# Side-chain swaps in a minibinder against TsaE

The target was the tRNA threonylcarbamoyladenosine biosynthesis protein TsaE from a Gammaproteobacteria bacterium.

Target sequence: MAEQVKHAFFLADEEDTLAIGRAYAQCLKAPLVIFLEGDLGAGKTTFVRGVLQGLGASDIVVSPTYTLVEEYSTDDFVIHHLDLYRLTKPQDLEGLGFRDRVGQESVVFIEWPERAQSHLPEPDHRIQLSYRDEGRTLLIFSEGNSELDIVLR

Starting binder sequence: EVDLEKFSPEAVKDMGAKELIKKMLKTLDELEKEEKNEKKKKEIRKLKKVLKEFKKESKDGNSIFVGGEILTVENILDLFKFNIERIEAIQ

Computed backbone of the complex, before any changes:
């Protein structure tokens, strides 16, 4: 896998994170597995909220920290949002129906993938959010020949 | 106000990442000096600060590390363009 930084952003506030999420949504097509990496409060869930806004599904966005999984239907595919922070054993992924969620009409966002690393497929994209003094950086990694082209609105 | 053609791939093709950041910081210094909108000035200062942090994290003179990852010149150009466009759209 020839993974490289495809895009880098400096996000000064929460609205910037939402905006990048909305723009990223326009590049989505099923199937995709996306890892969201970063410390607690770095904006991983906010990014997913932006993605859902970009797909017109902003009515109800529920953090999956306690439920571990939330599911959202869109016109083109199903979004699965997993938060593995509270996953006690990597083997418990199967109890969440993980294999059924990774399929031909699904886009899967996984927060805290390191909690189950050996039990997850290779991601198509990896998104890393990191704190800076005045905001955050967001890096998007993909395969070197990927055609991920983010256009801001 | 910023002439982004000065930061086209052709304009910067022979620059390393650290040299590019120095050019960006000089441009932002001039932009800040002439800007009258205090909200825009504040955002210019934030962008300058993060670019200074990137330059400081450079270890070998031409490699820029962010979060333990090496950024390309193209990555840095995209980051700059995004934030310039955001700043120019304020108010």
């Amino acid at each position: 896998m020839a993974e490289q930084v495809k895009h880098a952003f400096f996000l000064a506030d929460e609205e910037d994170t939402l905006a990048i999420g909305r723009a990223y949504a326009q590049c989505l097509k099923a199937p995709l597995v996306i890892f969201l990496e970063g410390d607690l409060g770095a904006g991983k869930t906010t990014f997913v909220r932006g993605v859902l806004q970009g797909l017109g599904a902003s009515d109800i966005v529920v953090s999956p920290t306690y439920t571990l999984v939330e599911e959202y239907s869109t016109d083109d595919f199903v979004i699965h949002h997993l938060d593995l922070y509270r996953l006690t054993k990597p083997q418990d992924l199967e109890g969440l129906g993980f294999r059924d969620r990774v399929g031909q009409e699904s886009v899967v966002f996984i927060e805290w993938p390191e909690r189950a690393q050996s039990h997850l497929p290779e991601p198509d994209h990896r998104i890393q959010l990191s704190y800076r003094d005045e905001g955050r950086t967001l890096l998007i990694f993909s395969e070197g020949n990927s055609e991920l082209d983010i256009v801001l609105r | 106000e910023v002439d982004l053609e000065k930061f086209s791939p052709e304009a910067v093709k022979d620059m390393g990442a650290k040299e590019l950041i120095k050019k960006m910081l000089k441009t932002l210094d001039e932009l800040e000096k002439e800007e009258k909108n205090e909200k825009k000035k504040k955002e210019i200062r934030k962008l300058k600060k993060v670019l200074k942090e990137f330059k400081k994290e450079s270890k070998d003179g031409n490699s820029i590390f962010v979060g333990g990852e090496i950024l390309t010149v193209e990555n840095i150009l995209d980051l700059f363009k995004f934030n310039i466009e955001r700043i120019e759209a304020i108010q």

Every structure and binding outcome described here was computed, not measured.

## Step 1: Ile70Glu

Ile70Glu, in a binder loop, far outperformed the starting design in silico and gave the new parent sequence. Isoleucine and glutamate alike only grazed the target's Val5, while the binder's Glu53 picked up contact with target Asp133. A polar side chain may suit a loop position with so little to bury, but the contacts did not explain the size of the predicted gain.

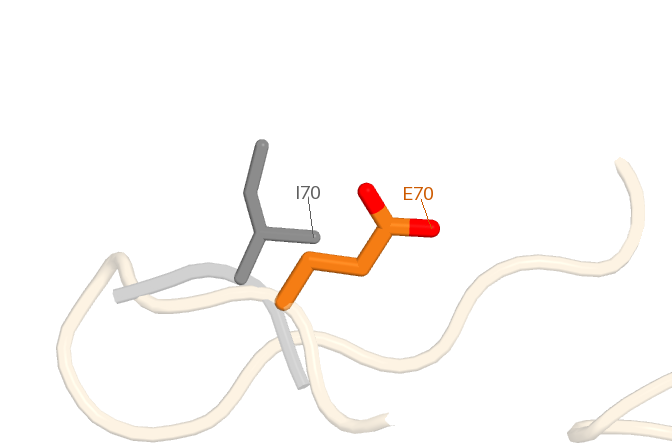
Ile70Glu, with no target residue near enough to draw; close-ups show the old side chain in gray, the new one in orange and target residues in blue. Throughout, dashed lines are the polar contacts of just the one model drawn; the description keeps to bonds found in a majority of the models.

## Step 2: Val50Thr/Glu69Asp/Leu71Phe

Val50Thr/Glu69Asp/Leu71Phe produced a large predicted loss and was discarded. In the parent sequence, Val50 of helix 2 lay against target Phe10 and Arg132. In the loop, Glu69 rested on target Leu139 and Phe141, and Leu71 on Val5 and Ala8. The variant could not be placed reliably, so the added hydroxyl, the shorter acid and the bulkier ring all remained suspects.

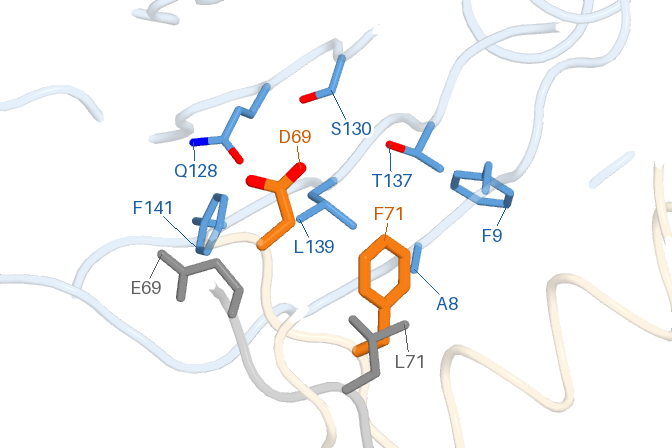
Glu69Asp and Leu71Phe laid onto the parent sequence's pose, near target Ala8, Leu139 and Phe141.

## Step 3: Val50Phe/Glu57Lys/Asp78Glu

The calculation strongly disfavored Val50Phe/Glu57Lys/Asp78Glu, and the parent sequence stayed. Binder Phe50 kept the valine's partners and added target Thr137. On helix 3, Asp78 had only brushed target His7, whereas the longer Glu78 hydrogen-bonded to it and to the Ala8 backbone, and reached Phe9. However, Glu57 of helix 2 had formed a salt bridge with target Arg132, and lysine put a like charge there. That repulsion may have outweighed the new contacts, although the swaps were not separated.

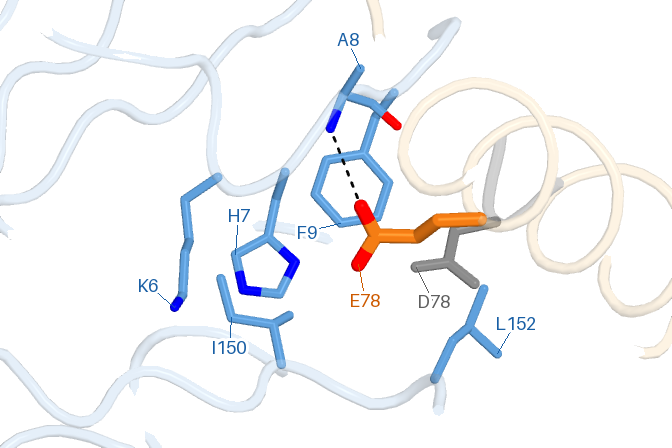
Asp78Glu beside target His7, Ala8 and Phe9.

## Step 4: Lys49Asp/Leu71Glu/Phe82Tyr

With Lys49Asp/Leu71Glu/Phe82Tyr, the modelled interaction got much weaker, and the swaps were dropped. Lys49 of helix 2 had paired with target Asp133 and Glu134, which an aspartate would be expected to repel. Glu71 brought charge to a nonpolar contact, and Tyr82 added a hydroxyl where the helix 3 phenylalanine had nestled among target Phe9, Asp16, Ile20 and Leu152. No dependable pose emerged to tell these possible costs apart.

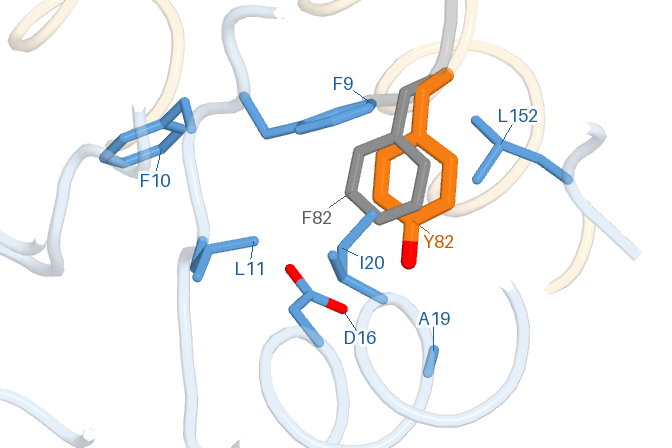
Phe82Tyr superimposed on the parent sequence's pose, among target Phe9, Asp16, Ile20 and Leu152.

## Step 5: Asn75Met

Asn75Met, on helix 3, was predicted to be very harmful and was not kept. The asparagine had touched target Val5 and hydrogen-bonded to the backbone of Val5 and Lys6. Methionine has no amide to make those bonds, which probably explained why the variant found no convincing binding position.

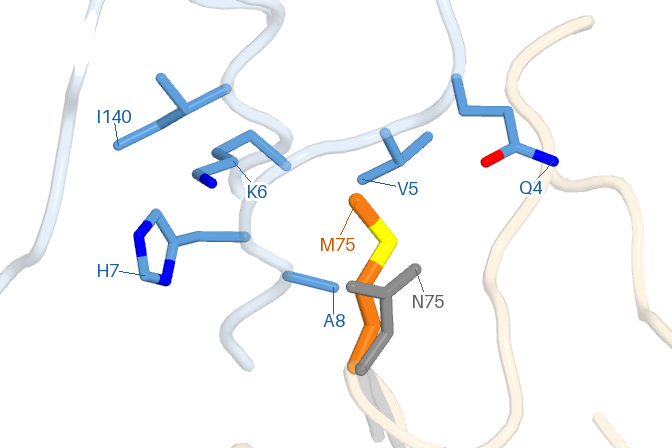
Asn75Met overlaid on the parent sequence's pose, near target Val5 and Lys6.

## Step 6: Glu53Arg

Glu53Arg underperformed the parent sequence by a wide margin in silico and was set aside. Glu53 of helix 2 had sat in mixed surroundings, salt-bridged to target Arg132 but also close to the like charge of Asp133. Arginine could in principle have paired with Asp133, yet the placement of the binder became uncertain. The attraction to Arg132 seemed to matter more.

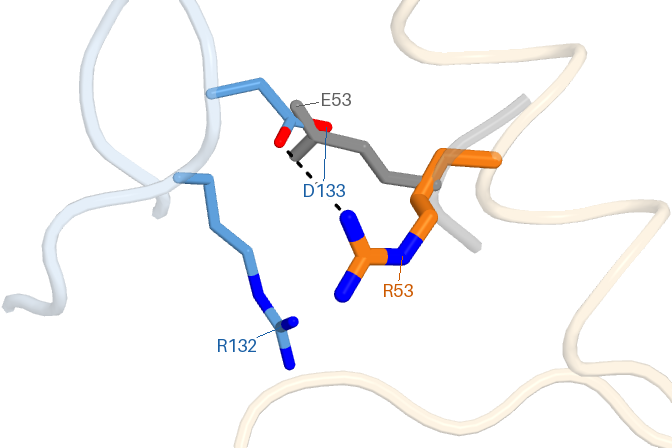
Glu53Arg with target Arg132 and Asp133.

## Step 7: Glu53Arg/Gly67Ala/Leu71Met

A large predicted loss followed Glu53Arg/Gly67Ala/Leu71Met, leaving the parent sequence in place. In the binder loop, Gly67 had been at the fringe of target Arg132, and Leu71 had covered Val5 and Ala8. The variant had no trustworthy pose, as with Glu53Arg alone. The loop swaps therefore did not rescue the charge reversal, and their own effects stayed unknown.

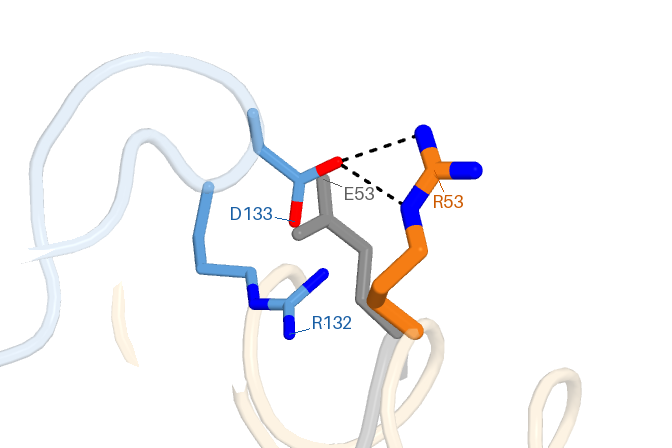
Glu53Arg, as part of the combined variant, near target Arg132 and Asp133.

## Step 8: Leu47Tyr/Val50Arg/Glu57Arg

Leu47Tyr/Val50Arg/Glu57Arg, all in helix 2, was heavily disfavored by the calculation and abandoned. Leu47 had made only glancing contact with target Phe10, while Val50 and Glu57 had both met Arg132. The swaps added bulk near Phe10 and positive charge near the target's arginine. Crowding and repulsion were both plausible, but the model gave no reliable arrangement in which to check them.

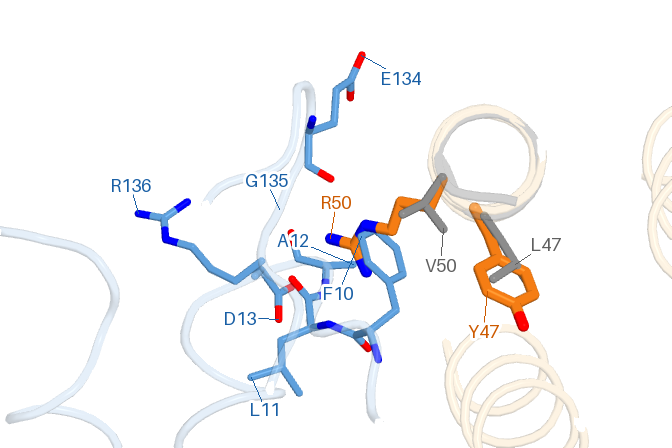
Val50Arg and Leu47Tyr placed on the parent sequence's pose, near target Phe10, Ala12 and Glu134.

## Step 9: Lys49Tyr/Phe54Glu/Glu69Lys

Lys49Tyr/Phe54Glu/Glu69Lys greatly weakened the modelled interaction and was not carried forward. Tyrosine could not reproduce the salt bridges of binder Lys49, and Lys69 reversed the charge beside target Leu139 and Phe141. Glu54 removed a helix 2 ring that had leaned on target Arg132 and Thr137. With the pose unresolved, no single swap could be blamed.

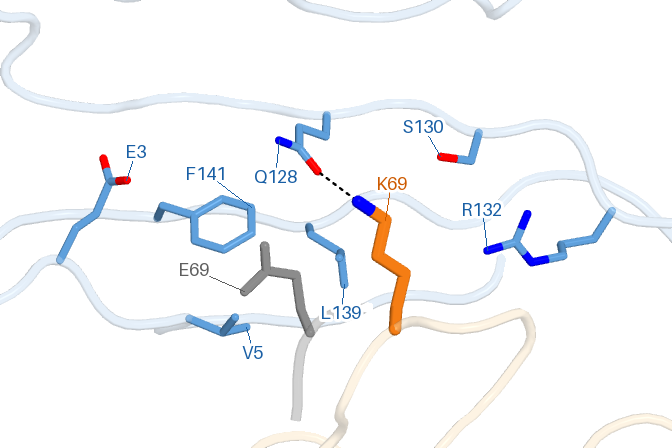
Glu69Lys near target Val5, Leu139 and Phe141.

## Step 10: Leu71Tyr

Leu71Tyr was predicted to be strongly harmful, so the leucine stayed. This loop residue had fitted against the small nonpolar side chains of target Val5 and Ala8, and the tyrosine variant did not dock convincingly. Phenylalanine, glutamate and methionine had also appeared here in losing variants, though never alone. The site may need leucine's compact, branched, nonpolar shape.

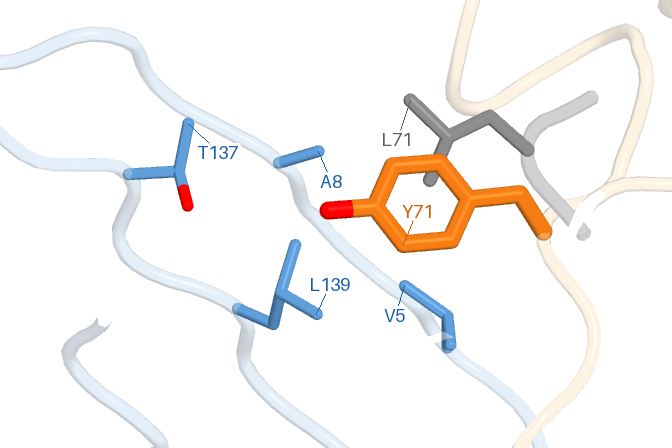
Leu71Tyr beside target Val5 and Ala8.

## Step 11: Phe54Leu

Phe54Leu brought a large predicted loss and was rejected. Where the binder's phenylalanine had pressed against target Arg132 and Thr137, leucine only skimmed Arg132. Nearby, binder Val66 shifted from Thr137 to Leu139, Glu69 lost Leu139, and Lys49 touched Glu134 without its former salt bridge. Hydrophobicity alone appeared insufficient, perhaps because a flat ring reaches farther and offers arginine a face to lie on.

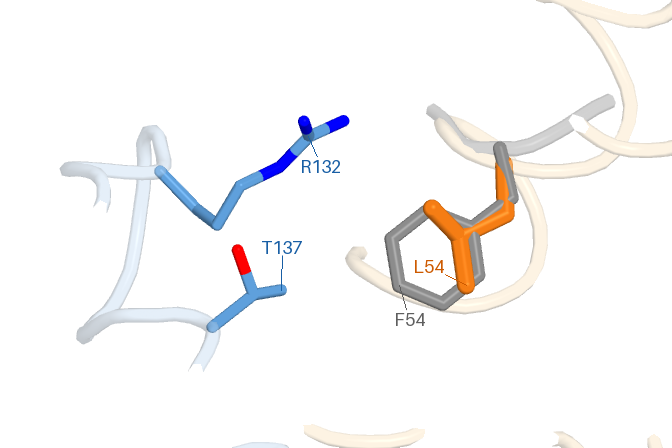
Phe54Leu with target Arg132 and Thr137.

## Step 12: Leu79Asp

The modelled interaction became far weaker with Leu79Asp, which was discarded. Leu79 of helix 3 had lain across Ala8, Phe9 and Phe10 on a target strand, and the variant had no credible pose. Aspartate is shorter and costly to strip of water, so it was probably a poor cover for this nonpolar patch.

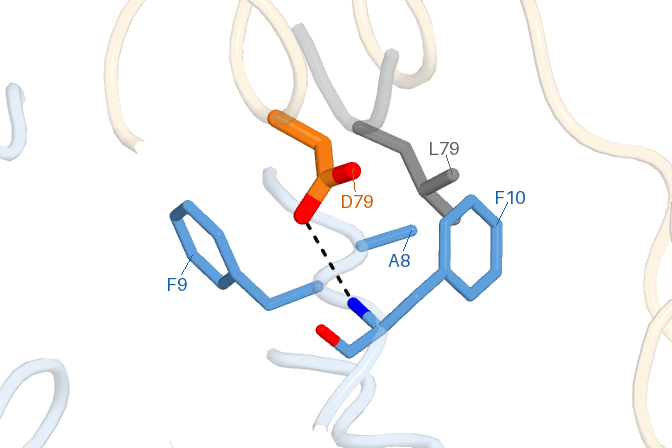
Leu79Asp against target Ala8, Phe9 and Phe10.

## Step 13: Glu57Arg

Glu57Arg fell far short of the parent sequence in silico and was dropped. It replaced a salt-bridge partner of target Arg132 with a like charge, and the binder could no longer be positioned with confidence. This single swap supported the suspicion from steps 3 and 8 that positive charge at binder position 57 was damaging.

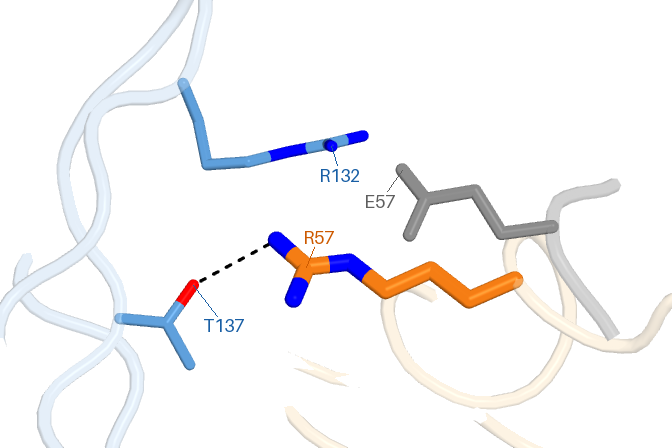
Glu57Arg near target Arg132 and Thr137.

## Step 14: Phe54Thr

The calculation sharply disfavored Phe54Thr, and the parent sequence was retained. The small, polar threonine could hardly span target Arg132 and Thr137 as the ring had, and no reliable complex was found. Together with the leucine and glutamate variants, this suggested that position 54 needed a large aromatic side chain.

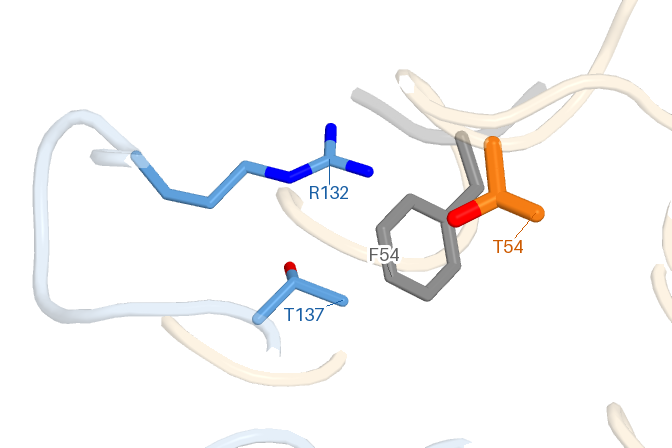
Phe54Thr beside target Arg132 and Thr137.

## Step 15: Glu69Ala/Glu70Gln/Phe82Met

Glu69Ala/Glu70Gln/Phe82Met was predicted to be about harmless, but offered no clear gain and was not adopted. Binder Ala69 kept target Phe141 and lost Leu139, and Gln70 grazed Val5 as the glutamate had. Met82 held on to target Phe9 and Leu152 but gave up Asp16 and Ile20. The Lys49 salt bridge to target Glu134 and the Val66 contact with Thr137 also disappeared. Unless opposing effects cancelled, neither loop charge was essential, and position 82 tolerated a flexible nonpolar residue.

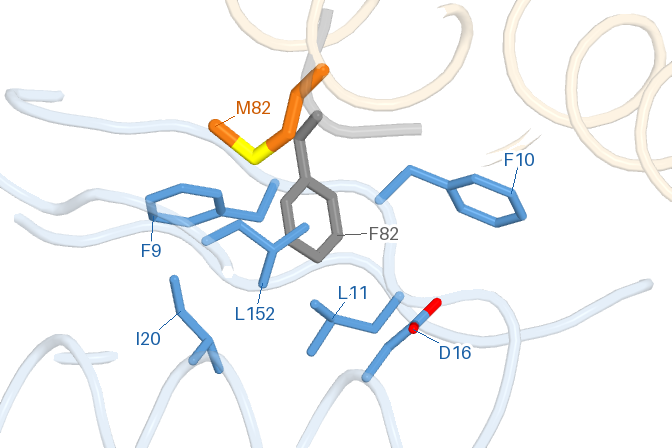
Phe82Met among target Phe9, Asp16, Ile20 and Leu152.

## Step 16: Glu43Lys/Lys49Ala/Glu69Tyr

Glu43Lys/Lys49Ala/Glu69Tyr outperformed the parent sequence in silico and replaced it. Glu43 of helix 2 had scarcely reached target Ala12, whereas Lys43 formed salt bridges with Asp13 and Asp16. Ala49 gave up the lysine's bridges to target Asp133 and Glu134. Tyr69 kept target Phe141 and exchanged Leu139 for Val5. In addition, binder Lys46 gained contact with target Ala12, including a backbone hydrogen bond, and Phe82 reached Leu11.

Better charge matching and a ring on a nonpolar surface were both reasonable explanations, but neither was tested alone. The salt bridges of Lys49 appeared dispensable in this setting.

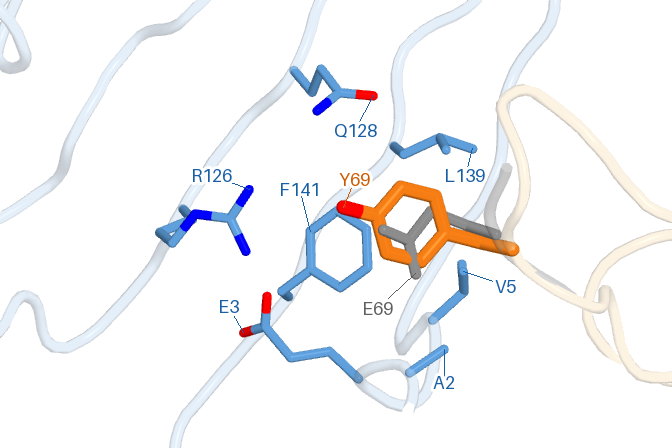
Glu69Tyr near target Val5, Leu139 and Phe141.

## The resulting design

The best design carried Glu43Lys/Lys49Ala/Glu69Tyr/Ile70Glu. It far outperformed the starting binder in silico, and its interface was predicted with confidence.

Final binder sequence: EVDLEKFSPEAVKDMGAKELIKKMLKTLDELEKEEKNEKKKKKIRKLKAVLKEFKKESKDGNSIFVGGYELTVENILDLFKFNIERIEAIQ

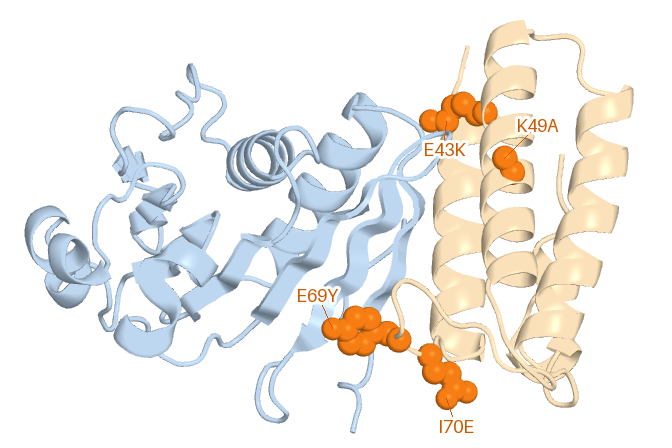
The whole final complex, with the target in pale blue, the binder in pale orange and side chains that differ from the start as orange spheres.

## What the predictions favored against TsaE

Around target Arg132, the predictions favored glutamates at binder positions 53 and 57 and an aromatic ring at 54. Arginine in place of either acid, or a smaller residue in place of the ring, was enough for a large predicted loss. Val50 was also retained here, although its replacements were only tried in combination.

Along the target's Val5 to Phe10 stretch, the calculation favored leucines at binder positions 71 and 79 and a backbone-bonding asparagine at 75. The swaps to avoid were a bulky ring at 71, an acid at 79 and loss of the amide at 75. Nonpolar Phe82 covered target Phe9, Ile20 and Leu152, with methionine apparently tolerated. Binder Asn83, bonded to the Phe10 backbone, and Arg86, paired with Asp16, also contributed contacts but were never varied.

The predicted gains came from the edges of this core. Glutamate was favored over isoleucine at loop position 70, with glutamine apparently acceptable too. Lysine at 43, facing target Asp13 and Asp16, and tyrosine at 69, against Val5 and Phe141, were favored as a set with alanine at 49.